The site on this bacterial DUF2171 domain-containing protein posed an awkward chemical problem: its nonpolar side chains lay among acids and amides, spread over helix, strand and loop. A binder had to cover the greasy surface without stranding polar groups away from water or a hydrogen-bond partner.

Target sequence: MVDVSQIQEHAEVIGADGTHVGTVDHVQGDRIKLTKNDSPQTEDGQGAKHHFISIGLVADIEDGKVRLSANGAEAVQFEEEE

Starting antibody Fv: VH: QVQLQQSGPRLVRPSQTLSLTCAISGDSVSSTNYLWSWIRQSPSRGLEWLGRTLWSGGPYNKYAVSVESRITVNPDTSRNQFTLQLNSVTPEDTALYYCARAVARSAASIYFDYWGQGTLVTVSS VL: QSALTQPASVSGSPGQSITISCTGTSSEVKRLPSVHWYQQHPDKAPKVLLYEDSKRASGVSSRFSGSKSGNTASLTISGLQAEDQADYHCQSTLSSRRTVFGGGTKLTVL

Structure prediction before any mutation:
Amino acid sequence: MVDVSQIQEHAEVIGADGTHVGTVDHVQGDRIKLTKNDSPQTEDGQGAKHHFISIGLVADIEDGKVRLSANGAEAVQFEEEE
Amino acid sequence: QVQLQQSGPRLVRPSQTLSLTCAISGDSVSSTNYLWSWIRQSPSRGLEWLGRTLWSGGPYNKYAVSVESRITVNPDTSRNQFTLQLNSVTPEDTALYYCARAVARSAASIYFDYWGQGTLVTVSS
Amino acid sequence: QSALTQPASVSGSPGQSITISCTGTSSEVKRLPSVHWYQQHPDKAPKVLLYEDSKRASGVSSRFSGSKSGNTASLTISGLQAEDQADYHCQSTLSSRRTVFGGGTKLTVL
Repeated sequence: MVDVSQIQEHAEVIGADGTHVGTVDHVQGDRIKLTKNDSPQTEDGQGAKHHFISIGLVADIEDGKVRLSANGAEAVQFEEEE
Repeated sequence: QVQLQQSGPRLVRPSQTLSLTCAISGDSVSSTNYLWSWIRQSPSRGLEWLGRTLWSGGPYNKYAVSVESRITVNPDTSRNQFTLQLNSVTPEDTALYYCARAVARSAASIYFDYWGQGTLVTVSS
Repeated sequence: QSALTQPASVSGSPGQSITISCTGTSSEVKRLPSVHWYQQHPDKAPKVLLYEDSKRASGVSSRFSGSKSGNTASLTISGLQAEDQADYHCQSTLSSRRTVFGGGTKLTVL
């Protein structure tokens, strides 16, 4: 089980296949909140929305990066929007 | 070498369902690495993304809000293909339809690296 | 109107450089996420040219280059050739349900 306290703000999140998924804003409950760096503006002009990934998808912390157990395409498809 | 081969009828009457098939060679619709997508093109609206499916132990789909109530994308792992169904069509659905493989680099970076040859579908009475 | 605006047409002579812009509308896009570019010859499917603003797809000539600043992305074609005559589309993903294309630019090589 990965130690949640090792998930650092600004860490890159990568899929099992090494593809970029997003950047950690912070851990919020059982989810990782991603920064808006990889999120577009919303349709209503309120700014980009944060996306969330379940902590249950975290496989490891490698060289300061959060590696997921799912490939990047799966992770992106599974993301929840704020 | 990945190739996407499209098939399906070219004429559909208003209120009926538009159905198209995209057969994949050189890759698998069940690959967890790619999103399998439908895009259409018309003179008035240009290129328009319709929806995608990802296989991960089953289909996971996302659809454009504009067609969400009418669209279904179905992967078929046994035939290595995926289909588009668009219900209740009107003449405004007349377009050149493409299937495409998508690469997701993040939720804000998804692009289409292989495209089918295109199928012109005319909706008219 | 598309959330991404491109000029309808651009022209250039062989050997010249041209630039095609792709701009997000201010009401929907304050800063563009990654922008991708497609080349489409008549009666052919689009083909990915650049991805993630400036990365060239496999087999794409270094004559094609891209940049992005703020809400505007640019495709530059140097050493213009007759075979470059085509439609060019920019594309971005504004949300998980909103992948959008620009209106397209017809490039004429004179």

All structures and outcomes here were predicted by a model, and none was measured. Numbering is sequential along each chain. Binder residues are marked VH or VL, and unmarked residues belong to the target. The starting design served as the first lead.

## Variant 1: VH 32 and 54

Tryptophan went in place of VH Thr32, which hydrogen-bonded to Asn71 and touched Glu74, and tyrosine in place of VH Leu54, which lay against helical Ala73, Glu74, Gln77 and Phe78. If tested, this variant was expected to fall behind the current lead. It could not be placed reliably, so crowding by the rings was only a guess.

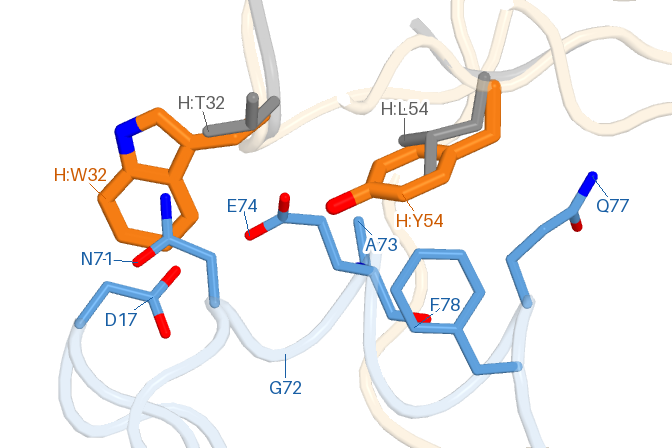
VH Trp32 and Tyr54 overlaid on the earlier pose near Asn71, Glu74 and Phe78, with old side chains gray, new ones orange and target residues blue. These views use one predicted model apiece and draw its polar contacts as dashes; the text follows the consensus of the predictions, so the two can differ.

## Variant 2: VH 54 and 106

Methionine took the place of VH Leu54 on the helix, and threonine that of VH Ser106, which touched Asp38. With both changes, the complex was predicted to be less stable. No dependable structure emerged to explain why.

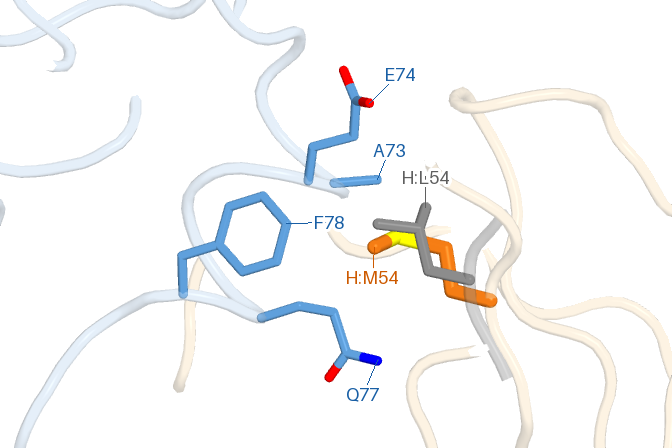
Methionine in place of VH Leu54, beside Ala73, Glu74, Gln77 and Phe78.

## Variant 3: VH 54 and 60

Phenylalanine replaced both VH Leu54 and VH Tyr60, which touched Phe78 and made a backbone hydrogen bond to Gln77. Set against the target, the variant showed a computed loss in affinity. Its geometry was uncertain, and neither change could be blamed alone.

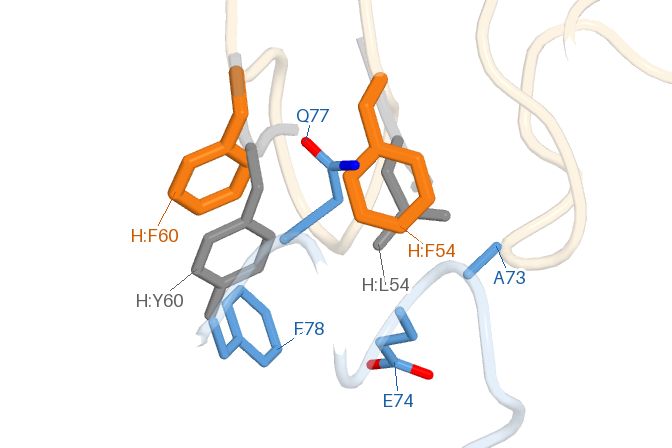
Phenylalanine in place of VH Leu54 and Tyr60, near Gln77 and Phe78.

## Variant 4: VH 54 and VL 30

Methionine in place of the helix-facing VH Leu54 came with leucine in place of VL Lys30, which rested against Gln41. The pair weakened predicted binding and left the contacts unresolved. Every variant lacking VH Leu54 had lost ground, hinting that its compact, branched shape suited the helix, although it was never changed alone.

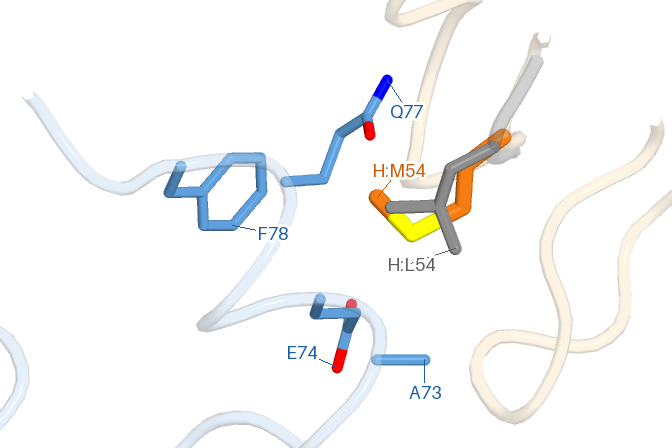
Methionine in place of VH Leu54, with Ala73, Glu74, Gln77 and Phe78.

## Variant 5: VL 96

Tyrosine went in place of VL Ser96, which grazed Glu81. In a test, this was expected to finish about level with the current lead. The ring lay against His51 and Glu81, but the added contact apparently bought little, and serine stayed.

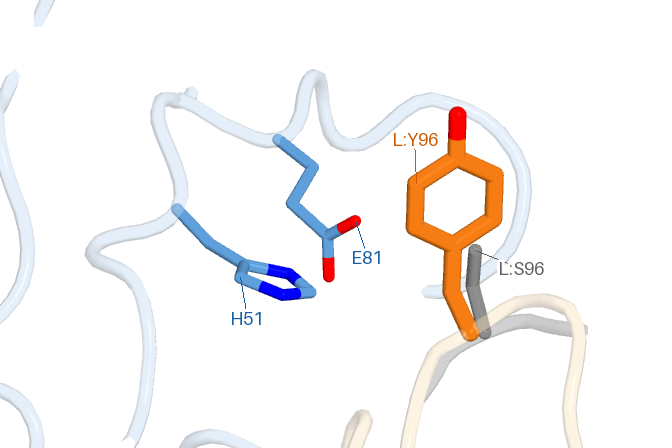
Tyrosine in place of VL Ser96, beside His51 and Glu81.

## Variant 6: VH 56 and 106

Histidine replaced VH Ser56, a hydrogen-bond partner of Glu74, and methionine replaced VH Ser106, next to Asp38. Assuming both changes, the modelled complex was less stable. Extra bulk may have been the trouble, but there was no trustworthy pose to check.

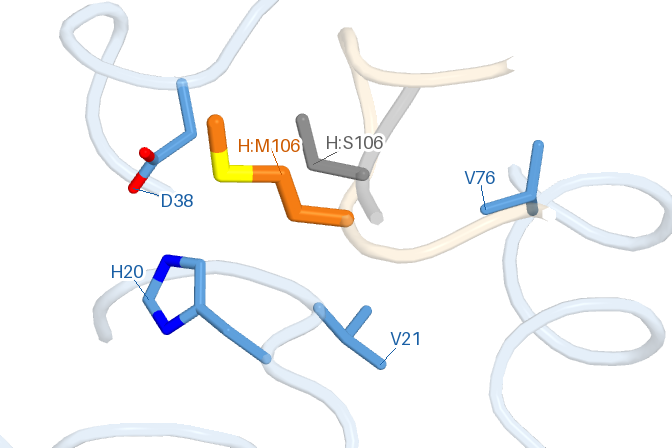
Methionine in place of VH Ser106, with His20, Val21, Asp38 and Val76.

## Variant 7: VH 34 and 61

Arginine went in place of VH Tyr34, which brushed Ala73, and valine in place of VH Asn61, which brushed Gln77. Computed affinity was essentially unchanged, and neither was kept. Both new residues remained peripheral. VH Asn33 and Tyr60 traded their hydrogen bonds to Asn71 and Gln77 for simple contact, at no evident net cost.

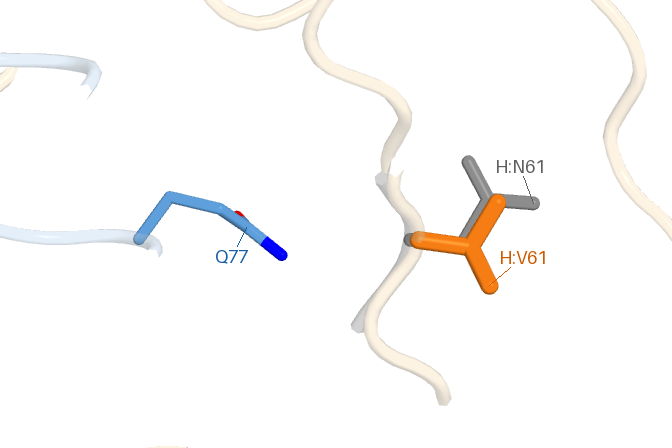
Valine in place of VH Asn61, near Gln77.

## Variant 8: VL 30

Histidine took the place of VL Lys30, which leaned on Gln41. The change left predicted binding much as it was and was not retained. Histidine only skimmed Gln41 and Gly47, suggesting that the lysine side chain contributed little.

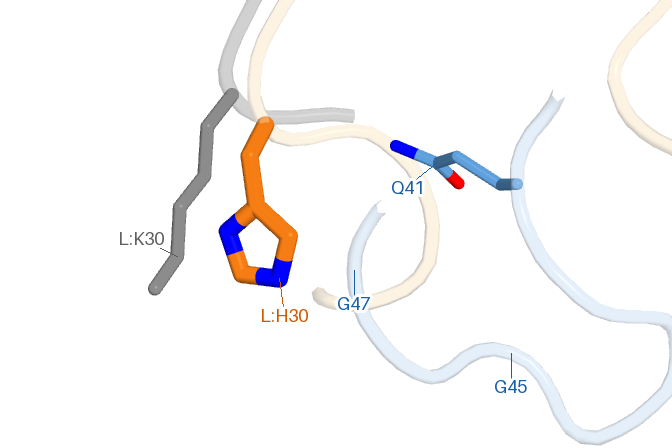
Histidine in place of VL Lys30, near Gln41, Gly45 and Gly47.

## Variant 9: VH 56 and 108

Glycine replaced VH Ser56, the partner of Glu74. Phenylalanine replaced VH Ala108, which touched Asp38 and Ser39 and shared a backbone hydrogen bond with Asp38. If tested, the pair was expected to trail the current lead. Without a reliable structure, the cause remained open.

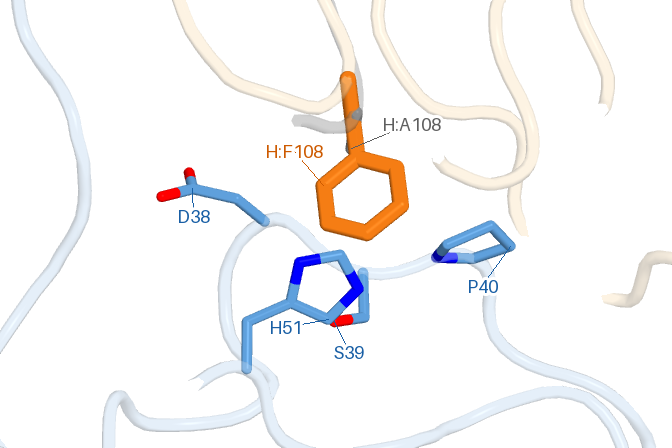
Phenylalanine in place of VH Ala108, with Asp38, Ser39, Pro40 and His51.

## Variant 10: VH 104 and VL 95

Valine went in place of VH Ala104, which touched Val76, and asparagine in place of VL Ser95, which grazed Pro40 and Glu81. With these changes, the complex was predicted to be far more stable, and the variant became the current lead.

The binder shifted on the target. VH Val104 met Ala73, while VL Asn95 only brushed Ser39 and His51. Elsewhere, VH Leu35 gained contact with Ala73, VH Ser56 with Phe78, and VH Ser106 with His20. The benefit probably came from this broad reseating, which could not be assigned to either change alone.

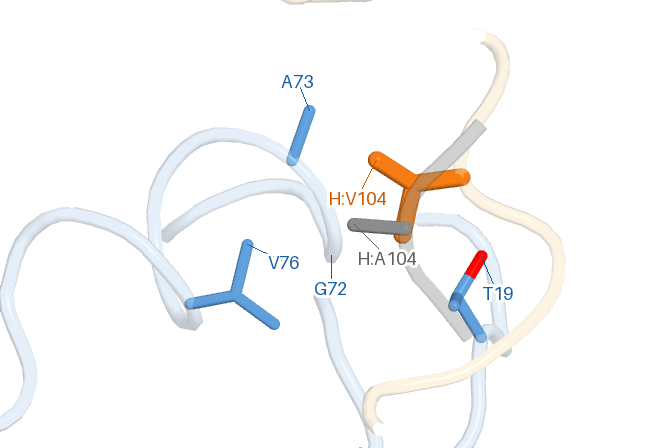
Valine in place of VH Ala104, among Thr19, Gly72, Ala73 and Val76.

## Variant 11: VH 107 and 108

Leucine replaced VH Ala107, which touched Val21 and shared a backbone hydrogen bond with His20. Phenylalanine replaced VH Ala108, by now scarcely reaching Asp38. The result was a computed gain in affinity, and both were carried forward.

VH Leu107 gave up the hydrogen bond but bridged Val21 and Val76, while VH Phe108 covered Asp38, Ser39, Pro40 and His51. VH Val104 added Gly72 and Val76, and VH Ile110 also reached Val76. Burial of nonpolar surface was the likely reward. The same phenylalanine had featured in variant 9, so the pose or the accompanying change presumably mattered.

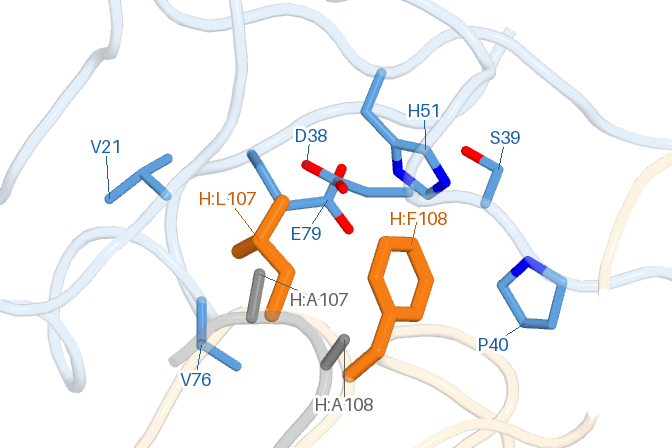
Leucine and phenylalanine in place of VH Ala107 and Ala108, near Val21, Pro40, His51 and Val76.

## Variant 12: VH 107 and VL 33

Methionine replaced both VH Leu107, between Val21 and Val76, and VL Pro33, against Pro40. Together they weakened predicted binding. VH Met107 kept both valines, added Glu79 and restored the backbone bond to His20, while VL Met33 spanned Asp38 to Pro40. These contacts did not explain the loss, though ordering flexible side chains may have been costly.

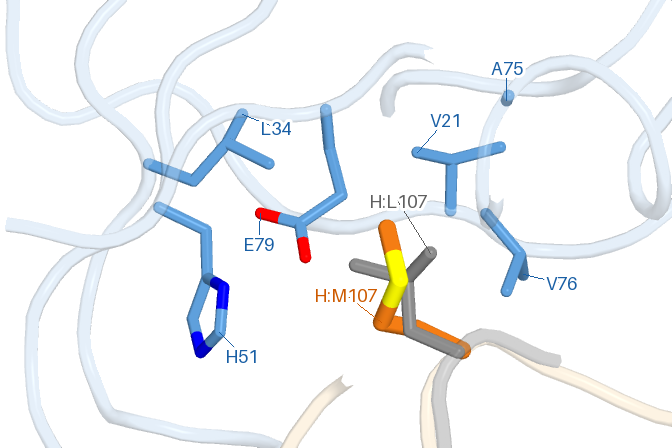
Methionine in place of VH Leu107, with Val21, Val76 and Glu79.

## Variant 13: VH 108 and VL 96

Leucine went in place of VH Phe108, which covered Asp38 to Pro40 and His51, and tyrosine in place of VL Ser96, now hydrogen-bonded to Glu79. Put to a test, this variant was expected to come out behind the current lead.

VH Leu108 lost Ser39 and His51, while VL Tyr96 exchanged the hydrogen bond for contact with His51 and Glu81. VH Val104 and Ile110 left Val76, and VL Asn95 left Glu81. The missing phenyl ring was the likelier culprit, since this tyrosine had been neutral alone, albeit in the earlier pose.

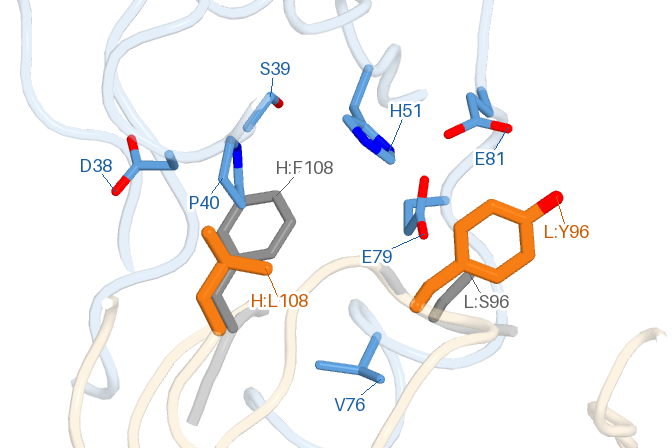
Leucine in place of VH Phe108 and tyrosine in place of VL Ser96, around Pro40, His51, Glu79 and Glu81.

## Variant 14: VH 107

Phenylalanine took the place of VH Leu107, the bridge between Val21 and Val76. With this single change, the modelled complex became less stable. The ring kept both valines and added Ala75 and Glu79, but VH Val104 and Ile110 again lost Val76, and VL Asn95 lost Glu81. The larger side chain seemed to fit at its neighbours' expense.

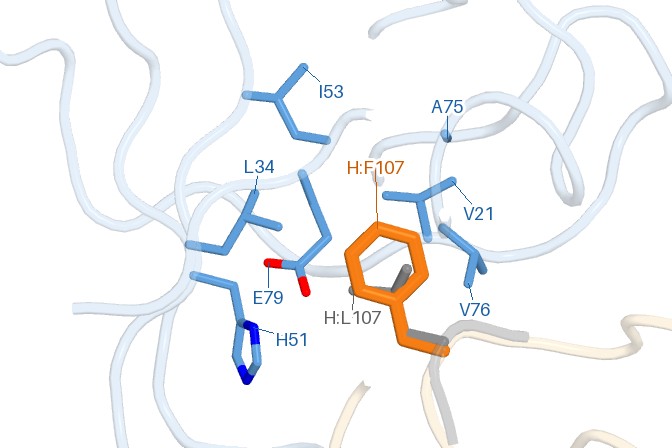
Phenylalanine in place of VH Leu107, among Val21, Ala75, Val76 and Glu79.

## Variant 15: VL 96

Proline went in place of VL Ser96, the hydrogen-bond partner of Glu79. This gave a predicted gain in affinity and became the current lead. Proline nestled against His51 and Glu79, and VH Lys62 gained a hydrogen bond to the Val76 backbone, although VH Ile110 left Val76 and VL Asn95 left Glu81. Tyrosine had also reached His51 without benefit, so proline's compactness or its stiffening of the loop probably made the difference.

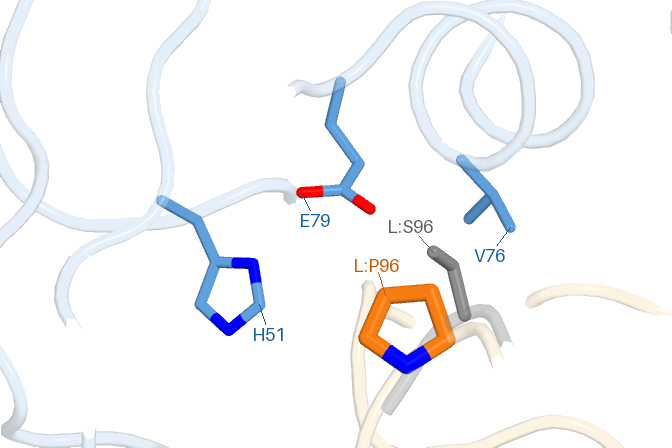
Proline in place of VL Ser96, with His51, Val76 and Glu79.

## Variant 16: VH 56

Alanine replaced VH Ser56, which touched and hydrogen-bonded to Glu74. Removing the hydroxyl left predicted binding about the same, and serine stayed. Alanine only grazed Glu74 and Phe78, so the hydrogen bond was apparently worth little, perhaps because water could serve the carboxylate equally well.

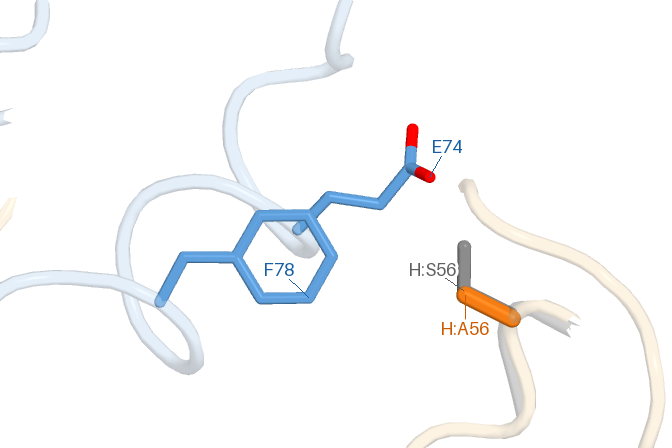
Alanine in place of VH Ser56, near Glu74 and Phe78.

## What the target wanted

The best design overall was variant 15, predicted to bind far better than the start. It carried VH Val104, Leu107 and Phe108, with VL Asn95 and Pro96.

Final sequence: VH: QVQLQQSGPRLVRPSQTLSLTCAISGDSVSSTNYLWSWIRQSPSRGLEWLGRTLWSGGPYNKYAVSVESRITVNPDTSRNQFTLQLNSVTPEDTALYYCARAVVRSLFSIYFDYWGQGTLVTVSS VL: QSALTQPASVSGSPGQSITISCTGTSSEVKRLPSVHWYQQHPDKAPKVLLYEDSKRASGVSSRFSGSKSGNTASLTISGLQAEDQADYHCQSTLNPRRTVFGGGTKLTVL

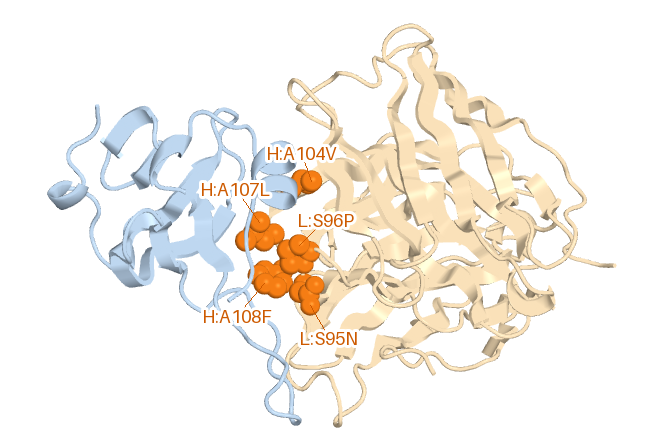
The final complex, with the target pale blue, the binder pale orange and side chains that differ from the start as orange spheres.

The predictions favored a closely fitted, nonpolar third VH loop: a small branched residue at VH 104 against Gly72, Ala73 and Val76, leucine at VH 107 across Val21 and Val76, and an aromatic ring at VH 108 over Asp38 to Pro40 and His51. Beside these, they favored compact, rigid proline at VL 96. Only the preferences at VH 107 and VL 96 rested on single changes.

Around that core, VH Leu35, Leu54 and Tyr60 covered the helix, and VL Pro33 and Leu94 flanked Pro40. Polar groups found partners, with VH Thr32 and Asn33 bonded to Asn71, VH Arg52 to Gln77, and VL Arg31 to the backbone of Asn37 and Ser39, while VH Lys62 formed a salt bridge with Glu79.

The predictions argued against phenylalanine at VH 107 and, less directly, against methionine there, shrinking VH Phe108 or replacing VH Leu54. Extra contact alone was a poor guide, and what seemed to count was how well each side chain fitted with its neighbours.